# A nanobody against a HigA family antidote protein

The starting design was a nanobody (VHH) that sat across a mostly helical face of its target, an addiction module antidote protein of the HigA family. Its structures and outcomes all came from computation, with no affinity measured.

Target sequence: MKKKLHPVHPGEVLWEEFLKPMGISQNRLAVNIGVPPRRINEIVLGKRGITADTALRLAKFFGASAEFWLGLQSQYDLDVTAEELGERLEQEVRAYANAV

Starting nanobody: QVQLVESGGGLVQAGGSLRLSCTASGYTGPPAIMAWYRQAPGKERELVAAILNTGITEYADSVKGRFTISRDNTKNTVSLQMDSLKPEDTAVYYCNAAIPDLVRPRVLRFWGQGTQVTVSS

Residues are numbered sequentially along each chain, without an antibody numbering scheme. The nanobody's Ile33 (CDR1), Leu47 (framework), Ala50 and Leu52 (CDR2) gathered around target Met22, while CDR2 also covered target Phe61 and Phe62. CDR3 stretched from target Glu17 and Phe18 across Phe68 to Gly71 and Leu72. Each mutant was compared with the template, the best design up to that point.

## The margins of the hydrophobic face

The mutant p.Glu58Ile/p.Val107His was expected to hurt binding severely. In the template, CDR2 Glu58 lay against target Met22 and Ile24 and formed a salt bridge with target Arg28, while CDR3 Val107 rested on target Glu17, Phe18 and Phe68. The mutant could not be placed reliably. It removed a charge and put a polar ring on a largely nonpolar patch, and either could have been responsible.

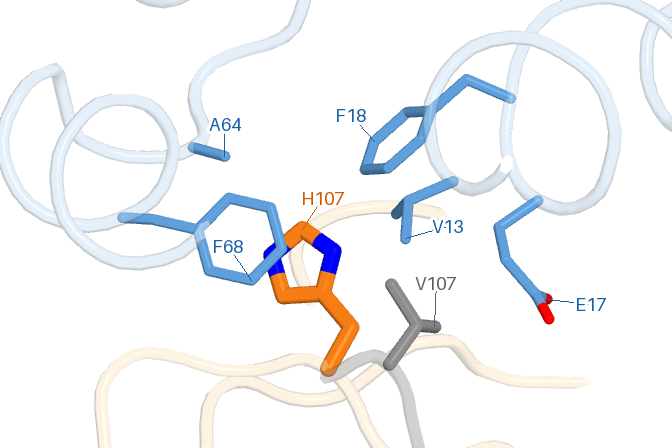
The p.Val107His mutation, laid onto the earlier design's pose near target Glu17, Phe18 and Phe68, with the old side chain gray, the new one orange and target residues blue. Throughout, dashed lines are the polar contacts of just the one model drawn; the text follows the consensus of the predictions, so the two can differ.

A large loss was also expected from p.Thr54Leu. CDR2 Thr54 had made a hydrogen bond to the backbone of target Phe61, and with leucine no dependable binding mode emerged. Leucine is bulkier and lacks a hydroxyl, suggesting that this spot needed a small polar side chain.

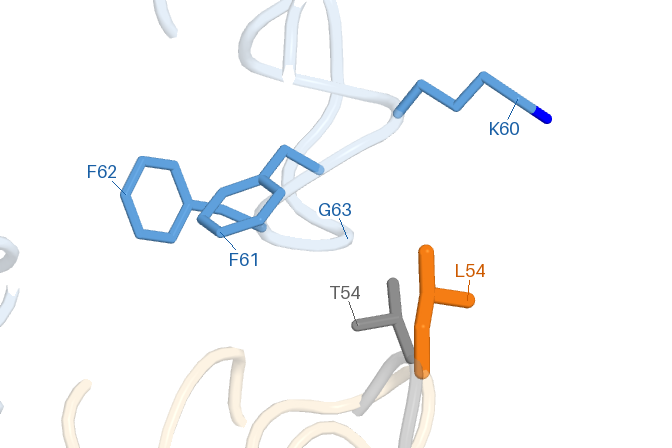
The p.Thr54Leu mutation beside target Lys60, Phe61, Phe62 and Gly63.

## CDR3 and the target helices

The mutation p.Pro105Tyr was expected to help, and it entered the template. Pro105 had covered target Gly71 and Leu72; tyrosine kept these contacts and reached Phe68 and Gln75 too. Glycine leaves an open patch on a helix, which a broad side chain with a polar tip may have filled well. Nanobody Asn53 also gained a hydrogen bond to the backbone of target Gly63.

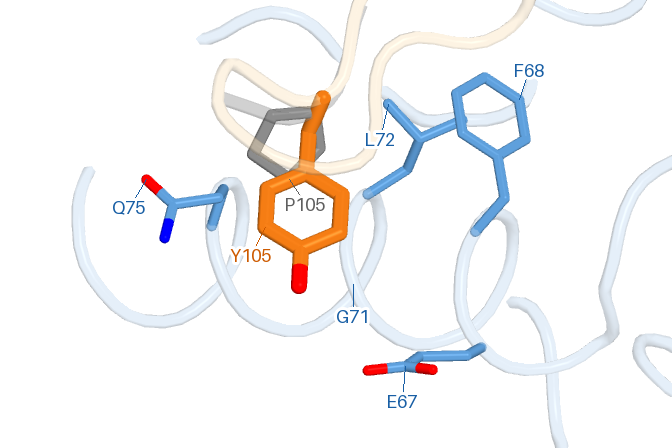
The p.Pro105Tyr mutation with target Phe68, Gly71, Leu72 and Gln75.

Next, p.Pro100Ala was predicted to help and was carried forward. Pro100 had touched target Ala64 and Phe68, whereas alanine touched only Phe68, so added contact did not explain the gain. Removing the proline ring may have let CDR3 settle more comfortably.

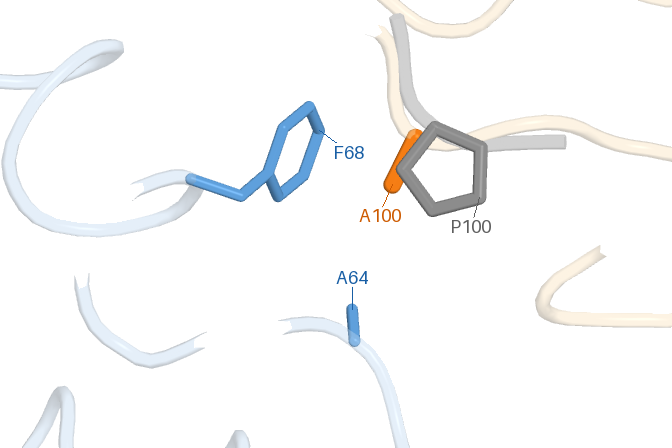
The p.Pro100Ala mutation next to target Ala64 and Phe68.

With p.Arg109Leu, binding was expected to suffer greatly. CDR3 Arg109 had held target Glu17 through both a salt bridge and a hydrogen bond to its backbone. A leucine side chain can supply neither, and the mutant had no trustworthy placement, implying that this polar attachment helped locate the loop.

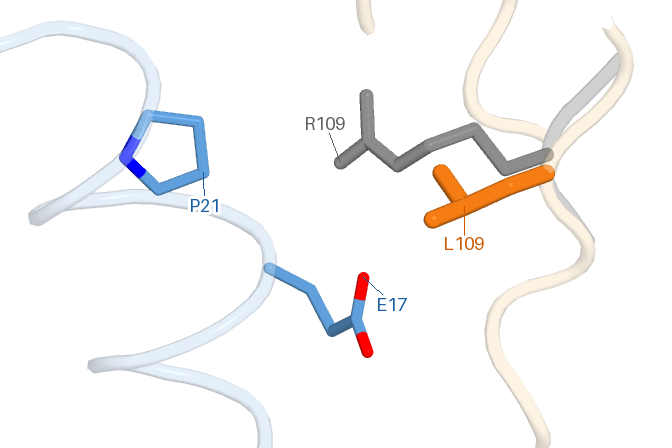
The p.Arg109Leu mutation near target Glu17 and Pro21.

The charge reversal p.Asp101Arg was expected to hurt badly. Both the old and new CDR3 side chains only grazed target Phe68, and nanobody Arg109 even gained contact with target Pro21. The contacts did not account for the loss; aspartate may have supported the loop's shape or charge balance.

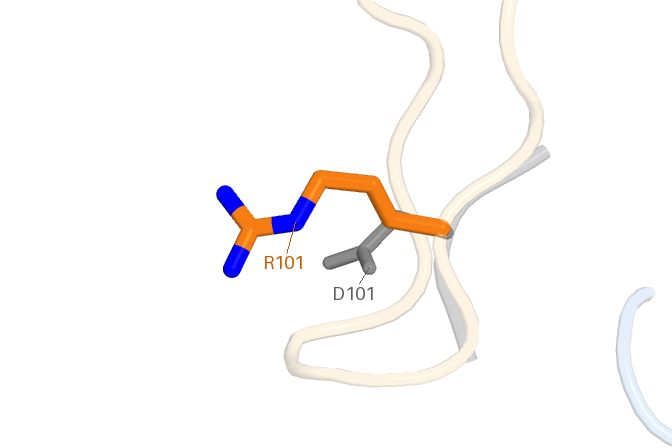
The p.Asp101Arg mutation, with no target residue close enough to be drawn.

Together, p.Ala50Thr/p.Ala100Val were expected to hurt. Position 50 still met target Met22, and position 100 still met target Phe68. Elsewhere, nanobody Arg109 gained target Pro21, but Glu58 lost target Met22 and Leu102 lost target Glu67. The larger, branched side chains may have nudged their neighbours away, although their effects could not be separated.

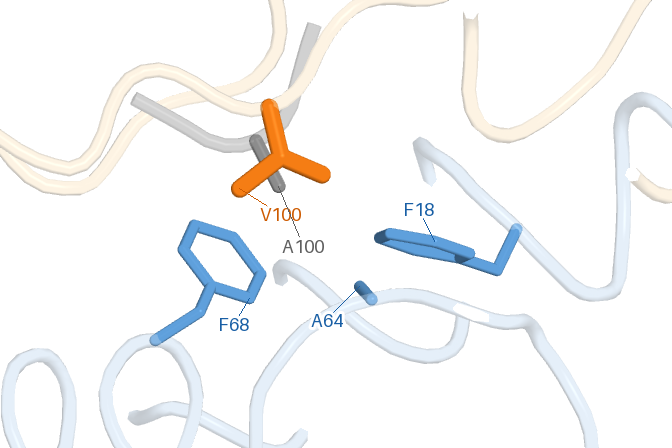
The p.Ala100Val mutation among target Phe18, Ala64 and Phe68.

Predicted binding was hurt by p.Tyr105Asp. Where tyrosine had spanned target Phe68, Gly71, Leu72 and Gln75, aspartate reached only Gly71. A short, charged side chain was probably a poor cover for this mostly nonpolar stretch of helix.

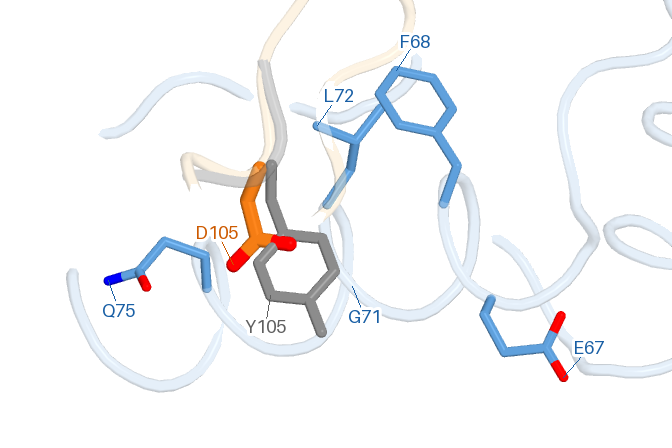
The p.Tyr105Asp mutation facing target Phe68, Gly71, Leu72 and Gln75.

## CDR2 and the flanks of CDR3

For p.Leu52Ile/p.Arg104Pro, the expectation was a steep loss. Isoleucine retained the CDR2 leucine's contacts with target Met22 and Phe62. In CDR3, Arg104 had brushed target Gln75, proline made no lasting contact, and Leu102 lost target Glu67. Proline may have bent the loop unfavorably, but the isoleucine could also have contributed.

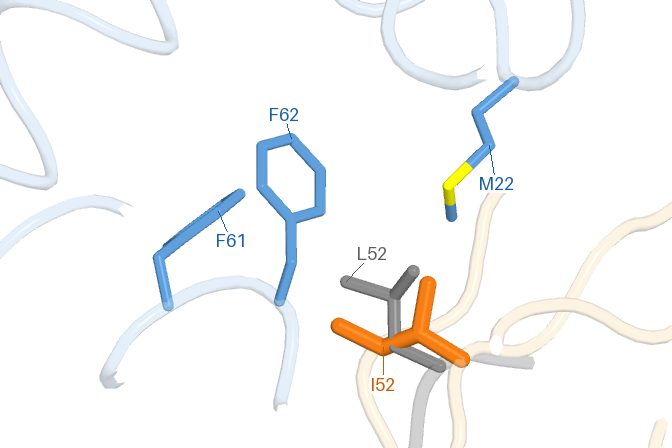
The p.Leu52Ile mutation against target Met22, Phe61 and Phe62.

The pair p.Tyr105Phe/p.Val107Met was expected to hurt. Phenylalanine kept only target Gly71 from the broad footprint of Tyr105. Methionine added target Val13 and Phe68 to the Glu17 and Phe18 contacts that Val107 had in this template. Either the tyrosine hydroxyl mattered or the longer methionine shifted the loop, or both; an aromatic ring at 105 did not by itself guarantee the fit.

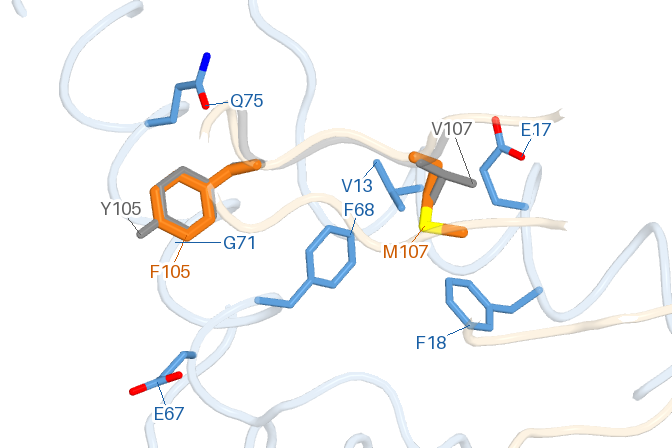
The p.Tyr105Phe/p.Val107Met mutations with target Val13, Glu17, Phe18, Phe68, Gly71 and Gln75.

The mutant p.Asn53Ser/p.Arg106Glu was expected to help and became the template. Before and after, position 53 only skimmed target Phe62 and Gly63, and position 106 only skimmed target Phe68 and Leu72. The contacts thus offered no explanation. A change in loop preference or charge was plausible, but neither mutation could be credited alone.

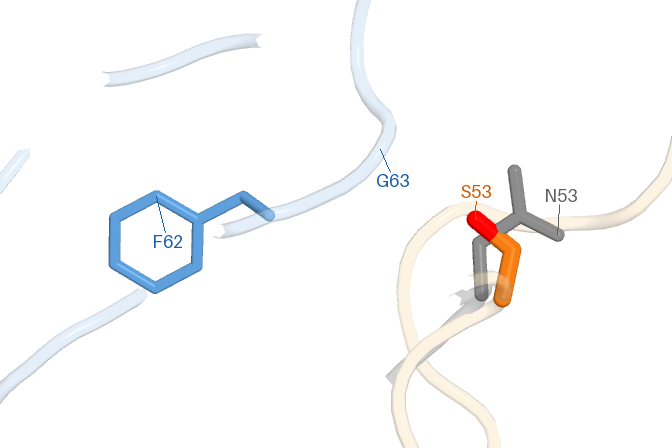
The p.Asn53Ser mutation beside target Phe62 and Gly63.

On its own, p.Leu52Ile was expected to hurt. Both isomers contacted target Met22, Phe61 and Phe62, and nanobody Ser53 gained a hydrogen bond to the backbone of target Phe62. The loss was not evident from these contacts. Isoleucine branches closer to the backbone and may have matched this hydrophobic cluster less closely.

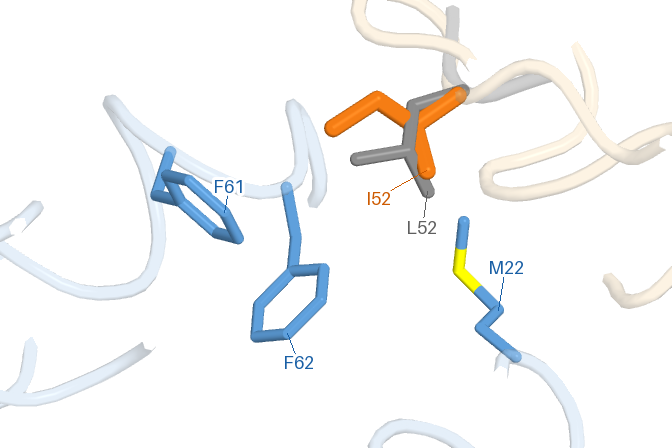
The p.Leu52Ile mutation with target Met22, Phe61 and Phe62.

Considerable harm was expected from p.Asp101Trp/p.Glu106Ile. Position 101 remained in faint contact with target Phe68, while position 106 kept a faint contact with Phe68 and lost one with Leu72. These small differences explained little. Exchanging two acids for hydrophobic residues bought no real packing and may have disturbed CDR3.

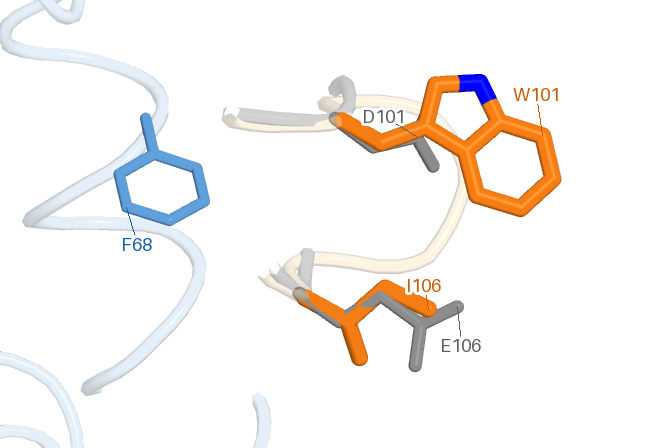
The p.Asp101Trp/p.Glu106Ile mutations near target Phe68.

## CDR1, CDR3 and the surface around target Phe18

The combination p.Ala32Val/p.Glu58Ile was expected to help, and both mutations joined the template. CDR1 Ala32 had scarcely reached target Phe18 and Phe62, whereas valine nestled against Phe18, Gly63 and Ala64, probably filling spare room. Ile58 kept target Met22 and Ile24 but gave up the salt bridge to Arg28. The credit could not be divided, but the bridge was dispensable here, casting suspicion on His107 in the earlier mutant containing Ile58.

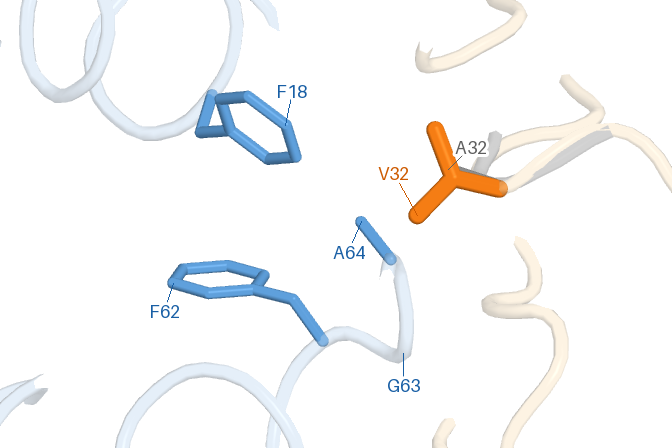
The p.Ala32Val mutation among target Phe18, Phe62, Gly63 and Ala64.

The mutant p.Ile33Phe/p.Val107Tyr was expected to hurt severely. Ile33 had rested on target Phe18 and Met22, and Val107 on target Glu17 and Phe18. With aromatic rings at both positions, the complex could not be modelled with confidence. One or both may have overcrowded the surface around Phe18.

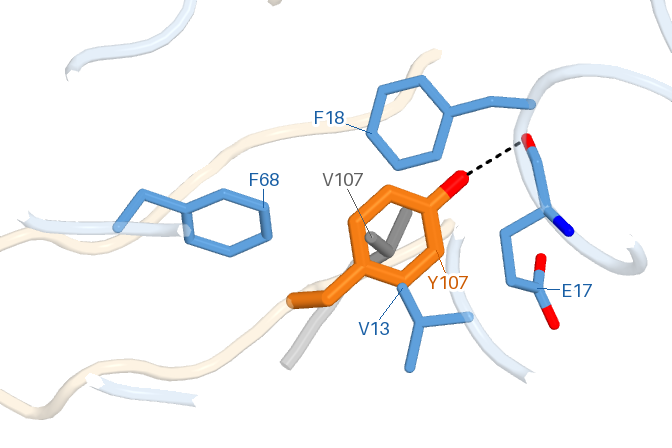
The p.Val107Tyr mutation near target Val13, Glu17, Phe18 and Phe68.

From p.Arg104Lys/p.Tyr105Glu, a heavy loss was expected. Arg104 had lightly touched target Met1, and lysine found no steady partner. Tyr105 in this template lay on target Gly71 and Gln75, but glutamate kept only Gly71. That resembled the aspartate mutant and again suggested that an acid suited this patch poorly, though lysine may have shared the blame.

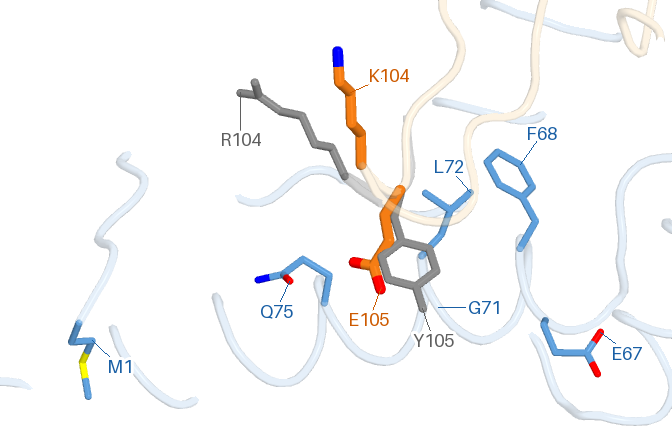
The p.Arg104Lys/p.Tyr105Glu mutations with target Met1, Gly71, Gln75 and neighbouring residues.

Binding was expected to be hurt greatly by p.Arg104Leu/p.Val107Phe. Leucine lost the light touch on target Met1, while phenylalanine added target Phe68 to the valine's contacts with Glu17 and Phe18. Elsewhere, nanobody Val32 lost target Gly63, Ala50 lost target Met22, and framework Tyr37 lost a hydrogen bond to the backbone of target Pro21. The ring may have wedged the partners apart, although the effect of losing Arg104 was not isolated.

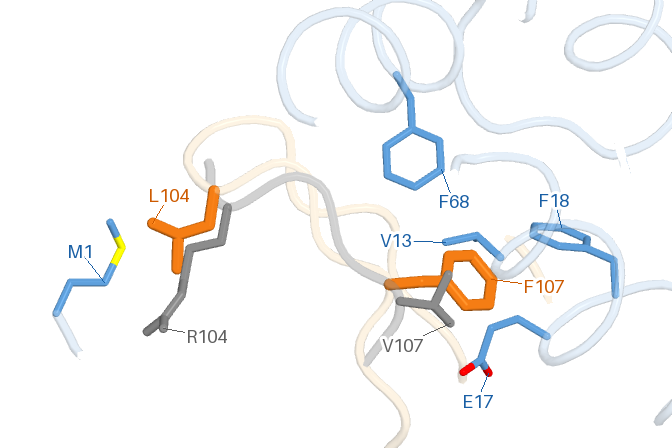
The p.Arg104Leu/p.Val107Phe mutations with target Met1, Glu17, Phe18 and Phe68.

## What the target wanted from a binder

The best design carried p.Ala32Val/p.Asn53Ser/p.Glu58Ile/p.Pro100Ala/p.Pro105Tyr/p.Arg106Glu. It was expected to bind far better than the starting nanobody, and its interface was predicted with confidence.

Final nanobody: QVQLVESGGGLVQAGGSLRLSCTASGYTGPPVIMAWYRQAPGKERELVAAILSTGITIYADSVKGRFTISRDNTKNTVSLQMDSLKPEDTAVYYCNAAIADLVRYEVLRFWGQGTQVTVSS

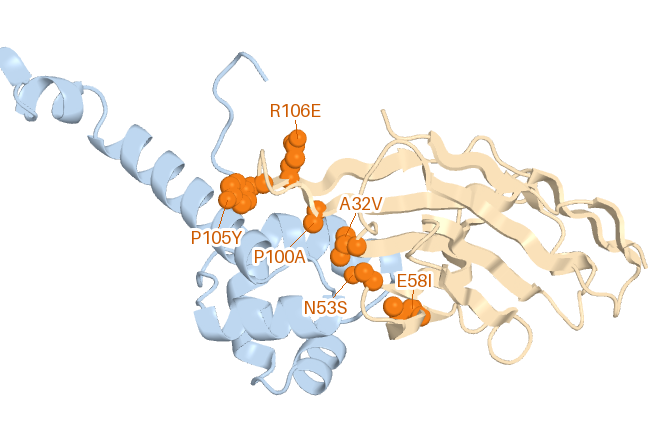
The final complex, with the target pale blue, the nanobody pale orange and side chains that differ from the start as orange spheres.

The predictions favored closely fitted aliphatic side chains on the target's hydrophobic face. Nanobody Ile33, Leu47, Ala50, Leu52 and Ile58 surrounded target Met22, with leucine preferred to isoleucine at 52, and Ile56 covered target Phe61. Val32 and Val107 flanked target Phe18, while a small Ala100 and Leu102 met target Phe68. Tyrosine was the best residue tried at 105, over target Gly71 and Gln75.

They also favored keeping the polar attachments: nanobody Arg109 to target Glu17, and a small hydroxyl-bearing Thr54 to the backbone of target Phe61. Tyr37, which was never varied, bonded to the backbone of target Pro21.

The changes to avoid, by these predictions, were leucine at 54 or 109, acids at 105, and probably anything larger than valine at 107. Every mutant that replaced Val107 or Arg104 fared worse, though always with a second mutation present. Replacing Asp101 also went badly despite its faint contact, so a residue that hardly met the target was not necessarily free to change.